Student: The target is an NAD(P)-binding domain-containing protein from Bacilli: MKLAILAANGQIARIVENRILNEDQFKDVELTLMLRNSNRLSDLADNPRVTIIEGDLNNPADVEKAVKGQDMVFNAVIDHDDAGHNRPTHNIIDAMKKDGVNRLVLTNLLGIYDEVPGEFGKWNRDTCFGGTVTDDNAAVMSDKLAAESGLDYTTLRLPWLNDRNEVKYTITHKDDEFVGVSGSRQSIADVVLKIVADPTFGSNDSLGIADPNTQGSNRPVY

The starting nanobody, numbered sequentially along its chain, is: QVQLVESGGGLVQPGGSLRLSCAASGITYGDPIWGWYRQAPGKQRELVARSFPSGTTDYADSVKGRFTISRDNDKSTVYLQMNSLKPEDTAVYYCNILLINLKEMSPRESWGQGTQVTVSS

Predicted starting complex, target first:
């Protein structure tokens, strides 16, 4: 299996890469890692399962280099490009369609459907969306573009993240209320790896991910 | 490192007014969420007022109509105007800043040392 990871030096991306390269169940997975300032991944450069591409998500040609010939594309960064009208999301979708690559995993955040309940939901809306969830928000639009693309997509709706040394989460789906407020970066990486192990997991779906024990907090849990 | 310094606390009679100030230094990115919290003896710290970069404000029900949060971004300062003070407003008041990085989904929180407000008859 050939997996492209975009924004490949992100903290969640690095956890995913480490588990793929060190766990026996992923021994047949080959990684193409695209990032800016690619020397940050020089520790992986000698691994025969790893190809490193210097590139920028805002550059269509760079994105296509990373996407071509892949079985799955994971973008590890949220598209916050309001000014460029979702250029990263468009570049990924366009390259995948052009090169016949169908399986897409996109990183997004909780609350893009106004699905976070209660007092914390109001806080999250005020913090992430300026008080109202609308299609003018780049993250909201990124999910819509993925869902309307015709690709076999998964949106990962991240909670507020922490670095607790644990894998602990529940998954909610597109029409569900979001459960929890926070989760560890290791927990998010575990969901990505479930999709890598079984590409039908999360197929054409939006997955909310958080530690259910954080439900009821009015603020992120560190 | 963000550092927060509160001022303006003190002793006041019921029905009086105080204005708290909190000046921040070391803010290097983003527009913060400013908060005022208070902690009375034997109680948990509670939110009093909060100001978002959008201009949205939140107030605890117990202070609505009496307290007003405002901010001066040029001075990196937040204020709490407290009017019609009651004995139950007696607490240590803490300034709070939450710096938000939406690319990382990680907040960075800083607290001031607190300023005492005492409302006594």
């Amino acid at each position: 299996m050939k997996l492209a990871i975009l924004a490949a030096n992100g903290q969640i991306a690095r956890i995913v890469e480490n588990r793929i390269l060190n766990e026996d169940q992923f021994k047949d997975v080959e990684l193409t890692l695209m990032l800016r300032n690619s020397n940050r991944l020089s520790d992986l450069a000698d691994n025969p399962r790893v190809t490193i591409i210097e590139g920028d998500l805002n550059n269509p040609a760079d994105v296509e280099k990373a996407v071509k010939g892949q079985d799955m594309v994971f973008n590890a960064v949220i598209d916050h490009d309001d000014a460029g009208h979702n250029r990263p999301t468009h570049n990924i979708i366009d390259a995948m369609k052009k090169d016949g690559v169908n399986r897409l995993v996109l990183t997004n955040l909780l609350g893009i459907y106004d699905e976070v309940p209660g007092e914390f939901g109001k806080w999250n809306r005020d913090t992430c969306f300026g008080g109202t969830v609308t299609d003018d928000n780049a993250a909201v639009m990124s999910d819509k573009l993925a869902a309307e693309s015709g690709l076999d997509y998964t949106t990962l709706r991240l909670p507020w993240l922490n670095d607790r040394n644990e894998v602990k989460y529940t998954i909610t789906h597109k029409d569900d209320e979001f459960v929890g407020v926070s989760g560890s970066r290791q927990s998010i990486a575990d969901v990505v790896l479930k999709i890598v192990a079984d590409p039908t997991f999360g197929s054409n779906d939006s997955l909310g991910i958080a530690d259910p024990n954080t439900q009821g907090s009015n603020r992120p849990v560190y | 490192q963000v550092q927060l310094v509160e001022s303006g606390g003190g002793l006041v009679q019921p029905g009086g007014s105080l204005r708290l100030s909190c000046a921040a230094s070391g803010i290097t990115y983003g527009d913060p969420i400013w908060g005022w919290y208070r902690q009375a003896p034997g109680k948990q710290r509670e939110l009093v007022a909060r100001s978002f970069p959008s201009g949205t404000t939140d107030y605890a029900d117990s202070v609505k109509g009496r307290f007003t949060i405002s901010r001066d971004n040029d001075k990196s300062t937040v204020y709490l105007q407290m009017n019609s003070l009651k004995p139950e407003d007696t607490a240590v008041y803490y300034c709070n800043i939450l710096l938000i990085n939406l690319k990382e989904m990680s907040p960075r929180e800083s607290w001031g040392q607190g300023t005492q407000v005492t409302v006594s008859s």

Tutor: Nothing here is measured; every structure and every effect on binding is a model's prediction.

Student: Does p.Asp58Trp, in CDR2, improve the binder's affinity for the target?

Tutor: No, predicted affinity drops sharply. Asp58 forms a salt bridge with target Lys122, though it also sits near the like-charged Asp126. Tryptophan trades both for a hydrogen bond to target Glu119. The lost charge pair or the ring's bulk may be responsible.

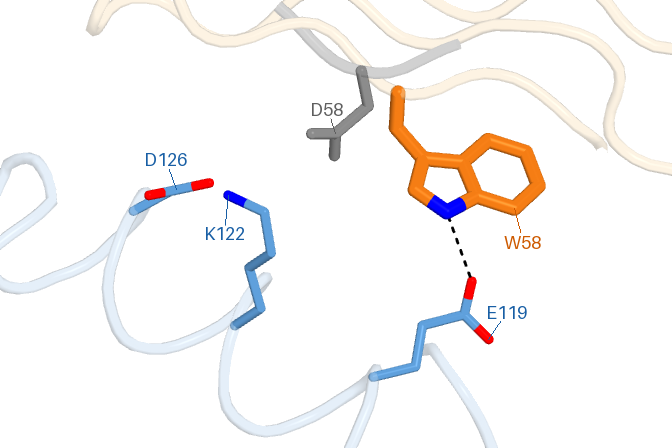
The binder's p.Asp58Trp is shown near target Glu119, Lys122 and Asp126, with the old side chain gray, the new one orange and target residues blue. Dashes in these pictures mark polar contacts in a single prediction; the description keeps to bonds found in a majority of the models.

Student: Does p.Leu102His, in CDR3, improve complementarity at the interface?

Tutor: No, modelled binding worsens greatly. Leu102 nestles against target His80, Cys128 and Trp160, and its backbone hydrogen-bonds to His80. With histidine, the binder cannot be placed reliably. I infer that this largely nonpolar site suits a flexible hydrocarbon better than a polar ring.

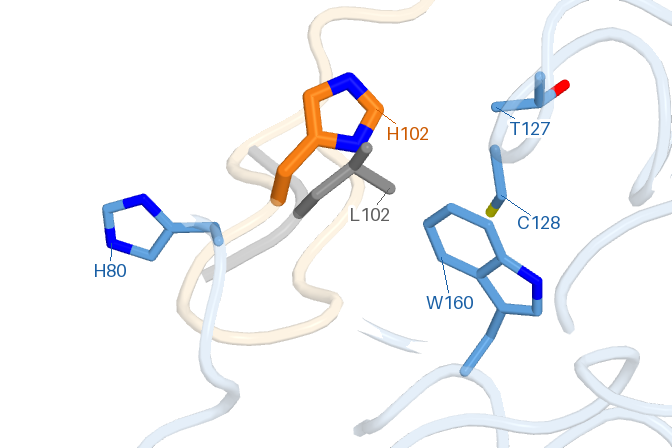
The mutation p.Leu102His is shown with target His80, Thr127, Cys128 and Trp160.

Student: Does p.Ile33Asn/p.Leu102Phe/p.Ser106Tyr/p.Glu109Lys reduce affinity?

Tutor: Yes, it is predicted to reduce it severely. In the parent, Ile33 of CDR1 lies against target Trp123 and Thr127. In CDR3, Leu102 fills the site just described, Ser106 hydrogen-bonds to target Arg185, and Glu109 pairs with target Arg219. The mutant has no dependable bound structure. Added polarity, larger rings and a reversed charge are all plausible causes, and I cannot separate them.

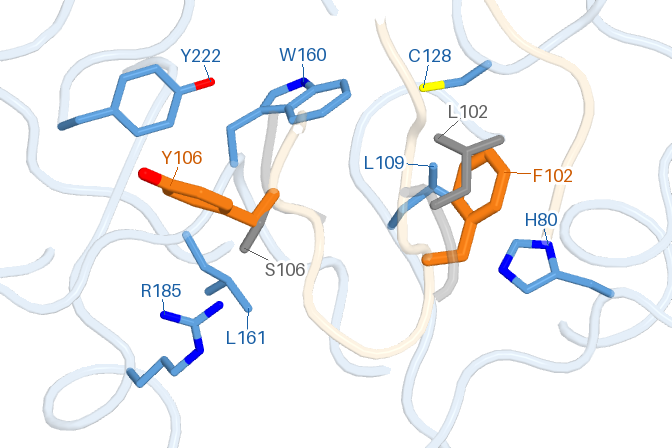
The mutations p.Leu102Phe and p.Ser106Tyr are shown with target His80, Leu109, Cys128, Trp160, Leu161, Arg185 and Tyr222.

Student: Is p.Pro107Leu, in CDR3, deleterious to binding?

Tutor: No; it is predicted to be advantageous, and this mutant becomes the parent. Leucine keeps proline's contacts with target Pro220 and Tyr222, reaches Trp123, and adds a backbone hydrogen bond to Tyr222. Its longer reach and freer backbone probably suit these aromatic neighbors. Elsewhere, binder Lys103 gains a salt bridge to target Asp81, while Leu102 loses its hydrogen bond to target His80.

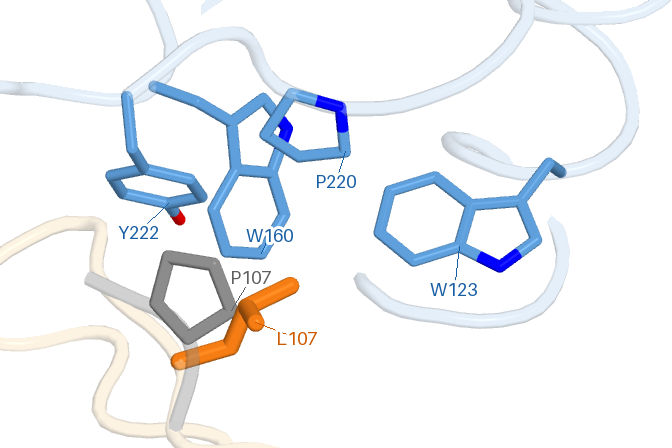
The mutation p.Pro107Leu is shown with target Trp123, Trp160, Pro220 and Tyr222.

Student: Which way does p.Tyr29Asp/p.Thr56Leu/p.Lys103Arg/p.Glu104Phe shift affinity?

Tutor: Upward; predicted affinity rises, and all four mutations pass into the new parent. Position 29, in CDR1, makes no lasting contact either way. In CDR2, Leu56 rests on target Asp126 and Gly130, which threonine only grazed. In CDR3, Arg103 keeps the bridge to target Asp81, exchanges contact with His80 for Val77, and makes a backbone-to-backbone hydrogen bond with Ile78. Phe104 gives up glutamate's hydrogen bonds to target Gln11 and Arg185 to lie against Val77.

Binder Leu107 also gains contact with target Trp160, and Glu109 with Tyr222, while Ser54 eases off target Gly130. Added nonpolar contact may explain the gain, but no single mutation can take credit. Binder Asp58 loses its bridge here too, so that bridge alone may not explain the tryptophan result.

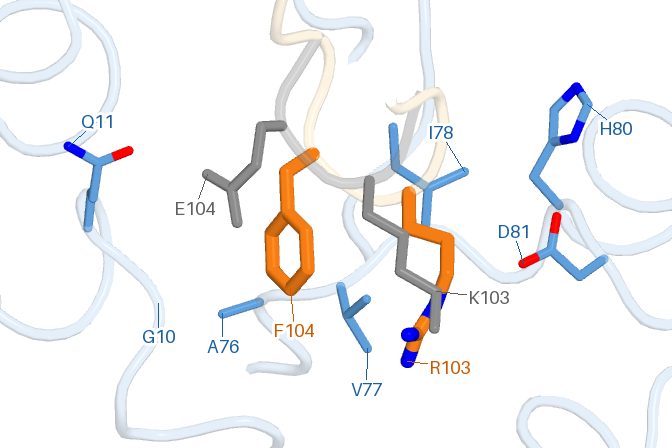
The mutations p.Lys103Arg and p.Glu104Phe are shown with target Gly10, Gln11, Ala76, Val77, Ile78, His80 and Asp81.

Student: Can you tell me whether p.Ser54Pro, in CDR2, improves affinity?

Tutor: No, computed affinity drops steeply. Ser54 only brushes target Asp126 and Gly130, whereas proline sits against Gly130, so the contacts don't explain the loss. A second proline directly after binder Pro53 might strain the loop.

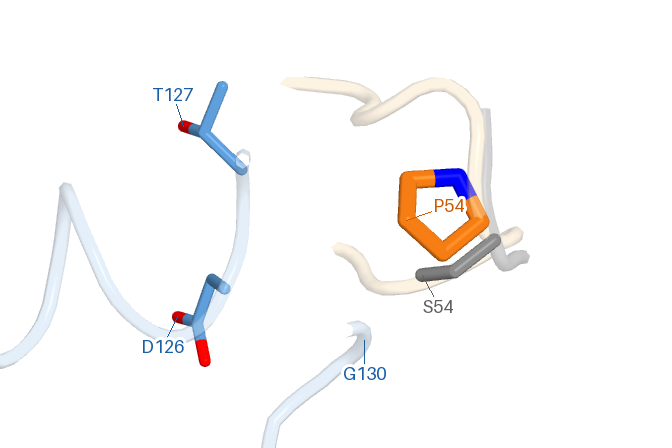
The mutation p.Ser54Pro is shown with target Asp126, Thr127 and Gly130.

Student: Does p.Ser54Asp improve complementarity?

Tutor: No, predicted binding is much worse, and no trustworthy arrangement of the complex emerges. Aspartate would bring negative charge near target Asp126. Taken with proline, this suggests the turn needs something small, neutral and flexible, even though serine contributes little contact.

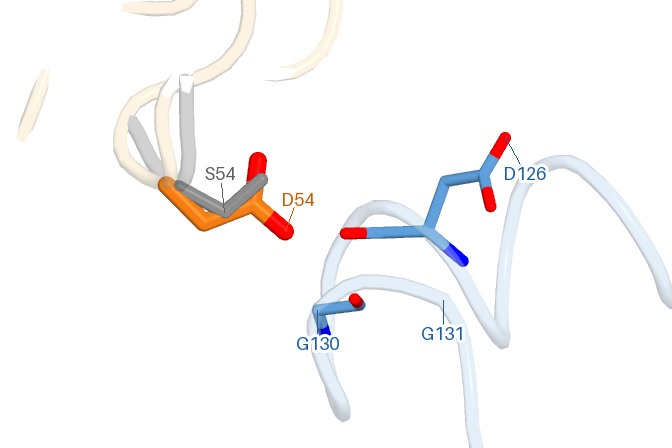
The p.Ser54Asp mutant is laid onto the parent's pose beside target Asp126, Gly130 and Gly131.

Student: Does p.Leu98Val, in CDR3, reduce affinity?

Tutor: Yes, it reduces it in the model. Leu98 lightly touches target Trp123 and Tyr222, and the shorter valine holds neither. Binder Leu107 picks up Trp123, but Arg103 loses its bridge to target Asp81 and its backbone bond to Ile78. Leu98 may therefore support the shape of CDR3.

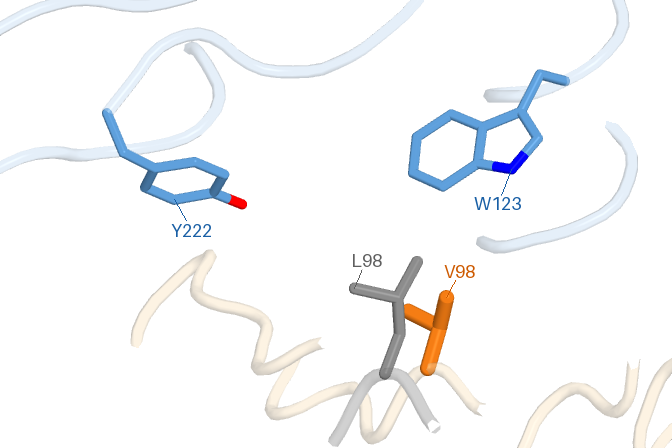
The mutation p.Leu98Val is shown with target Trp123 and Tyr222.

Student: Is p.Ile33Leu deleterious?

Tutor: No; the prediction is favorable, and it is carried forward as the parent. In the previous parent, Ile33 contacts target Thr127; leucine instead leans on Trp123 in the same helix. The two side chains are equal in size, so moving the branch farther from the backbone probably gives a better fit against the indole ring.

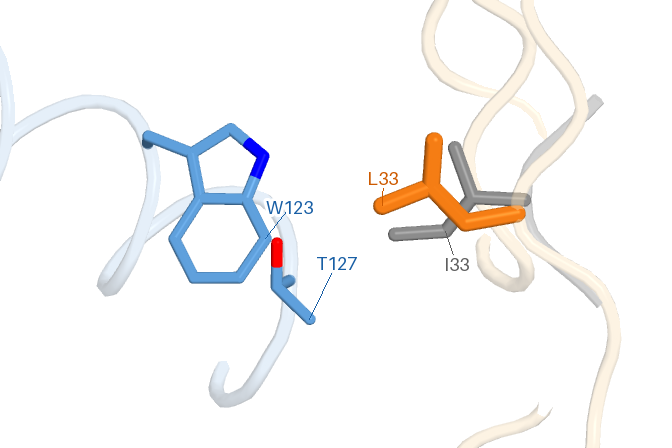
The mutation p.Ile33Leu is shown with target Trp123 and Thr127.

Student: In which direction does p.Phe104Tyr move affinity?

Tutor: Neither; predicted affinity is about the same, and the parent keeps phenylalanine. Both rings lie against target Val77. The added hydroxyl seems tolerated but finds no evident partner.

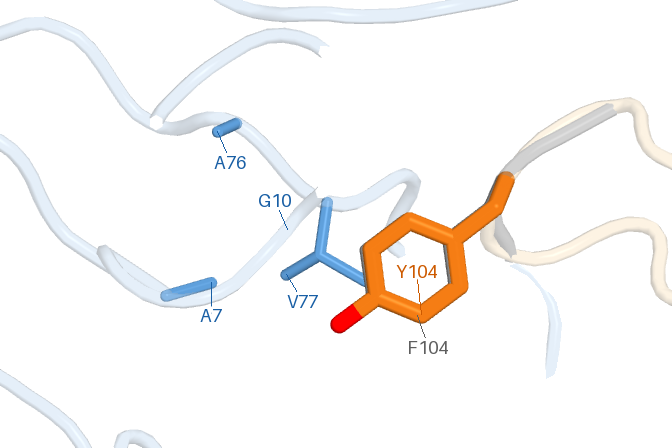
The mutation p.Phe104Tyr is shown with target Ala7, Gly10, Ala76 and Val77.

Student: Does p.Arg50Asp/p.Leu56Lys/p.Ile100Leu/p.Arg103Leu improve affinity?

Tutor: No, modelled affinity drops. In CDR2, Arg50 only skims target Trp123, while Asp50 pairs with target Arg219, which binder Glu109 lets go. Lys56 bridges to target Asp126, but loses Gly130 and approaches the like-charged Lys122. In CDR3, Leu100 keeps isoleucine's contact with target Trp160 and adds Thr127. Leu103 retains target Val77 and the backbone bond to Ile78 and touches His80, but cannot pair with Asp81.

Binder Asp58 also regains its bridge to target Lys122, and Leu102 its bond to His80. The new charge pairs apparently fail to repay what is lost, though no one mutation can be blamed.

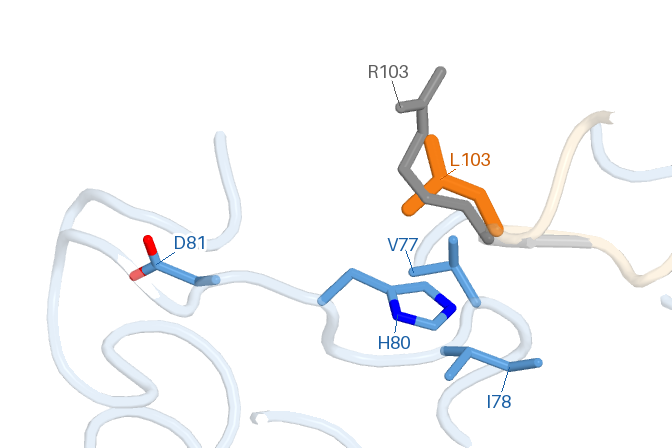
The mutation p.Arg103Leu is shown with target Val77, Ile78, His80 and Asp81.

Student: Does p.Leu33Thr make the interface more complementary?

Tutor: No, binding is predicted to worsen greatly. Threonine loses target Trp123 and holds no other contact. Binder Leu107 also comes away from target Pro220, and Glu109 no longer lies against Tyr222. A short polar side chain here seems to loosen CDR3's fit as well.

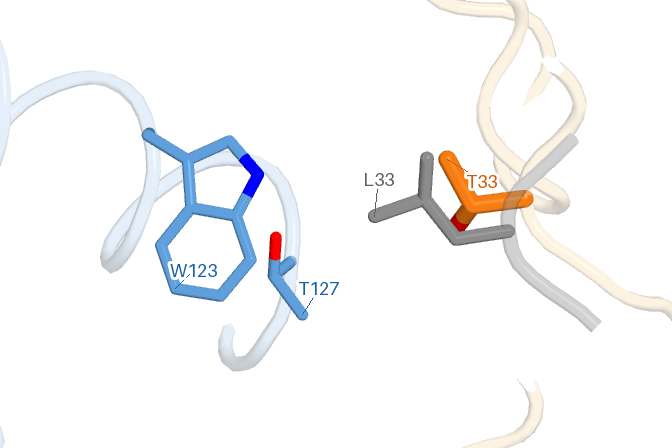
The mutation p.Leu33Thr is shown with target Trp123 and Thr127.

Student: Does p.Leu33Val lower affinity?

Tutor: Yes, it lowers predicted affinity, though less than threonine does. Valine loses target Trp123 and only just reaches Thr127. Since it resembles threonine in shape but lacks the hydroxyl, I infer that both reach and nonpolar character matter here.

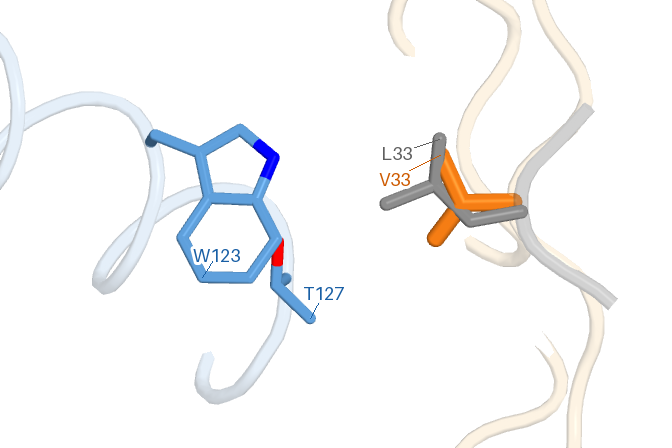
The mutation p.Leu33Val is shown with target Trp123 and Thr127.

Student: Is p.Arg50Gln harmful to binding?

Tutor: No, it is computed to be neutral, and the parent keeps arginine. Either residue merely grazes target Trp123. Binder Asp58 recovers its bridge to target Lys122 without clear benefit, suggesting that neither this bridge nor the charge at 50 matters much.

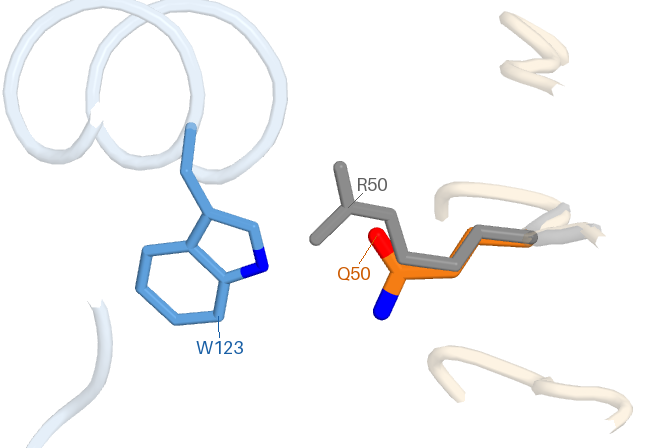
The mutation p.Arg50Gln is shown with target Trp123.

Student: Which way does p.Leu33Ile/p.Leu56Arg/p.Leu102Gly/p.Glu109Gln shift affinity?

Tutor: Downward; predicted affinity falls a long way, and the binder's position becomes uncertain. Ile33 undoes a favorable mutation, and Arg56 puts a long charged chain where leucine covers target Asp126 and Gly130. Gly102 removes the side chain lying against target His80, Cys128 and Trp160, and Gln109 lacks the charge that pairs with target Arg219. Any of these could contribute.

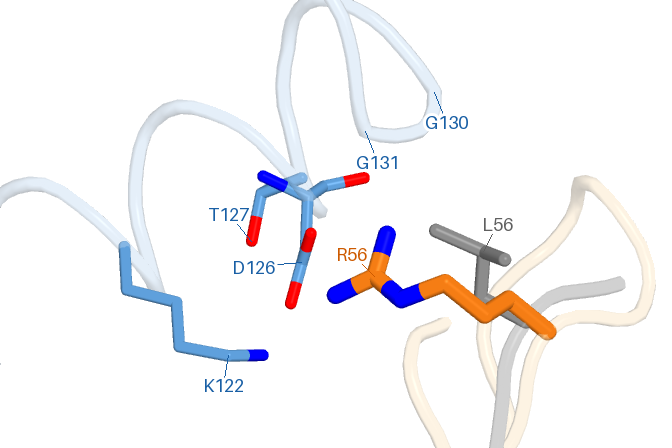
The mutation p.Leu56Arg is shown on the parent's pose with target Lys122, Asp126, Thr127, Gly130 and Gly131.

Student: Which design comes out best overall?

Tutor: The one carrying p.Tyr29Asp/p.Ile33Leu/p.Thr56Leu/p.Lys103Arg/p.Glu104Phe/p.Pro107Leu. It is predicted to bind far better than the starting nanobody, with a confidently modelled interface. Its sequence is: QVQLVESGGGLVQPGGSLRLSCAASGITDGDPLWGWYRQAPGKQRELVARSFPSGLTDYADSVKGRFTISRDNDKSTVYLQMNSLKPEDTAVYYCNILLINLRFMSLRESWGQGTQVTVSS

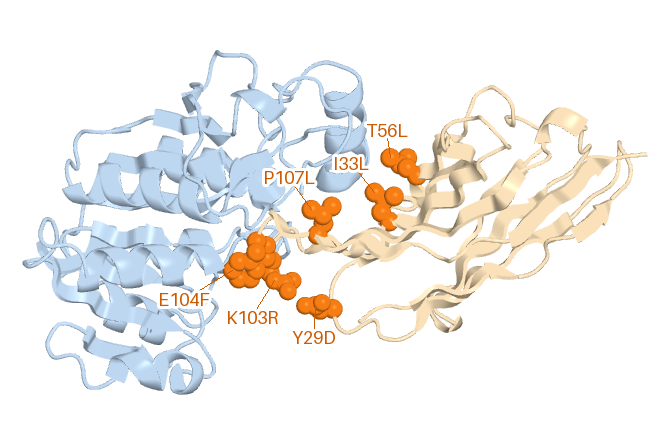
The final complex is shown with the target pale blue, the binder pale orange and the side chains that differ from the start as orange spheres.

Student: What does this target want from a binder?

Tutor: The predictions favor a largely nonpolar CDR3 gathered around target Trp160, which binder Ile100, Leu102 and Leu107 all touch. Leu107 extends to target Pro220 and Tyr222. Met105, never varied, sits among target Ile78, Leu109, Leu158, Trp160 and Leu161, and bonds to the Leu161 backbone. Either phenylalanine or tyrosine at 104 covers target Val77. The best design also pairs Arg103 with target Asp81 and Glu109 with target Arg219, though neither pair is tested alone.

Along the target's helix, the predictions favor leucine at binder position 33 against Trp123, with Phe52 and Leu56 covering the stretch toward Gly130. They also favor keeping Ser54 and Leu98, despite their light contacts. They disfavor short or polar residues at 33, proline or aspartate at 54, tryptophan at 58 and histidine at 102, and they give no reason to expect that a new salt bridge alone improves binding.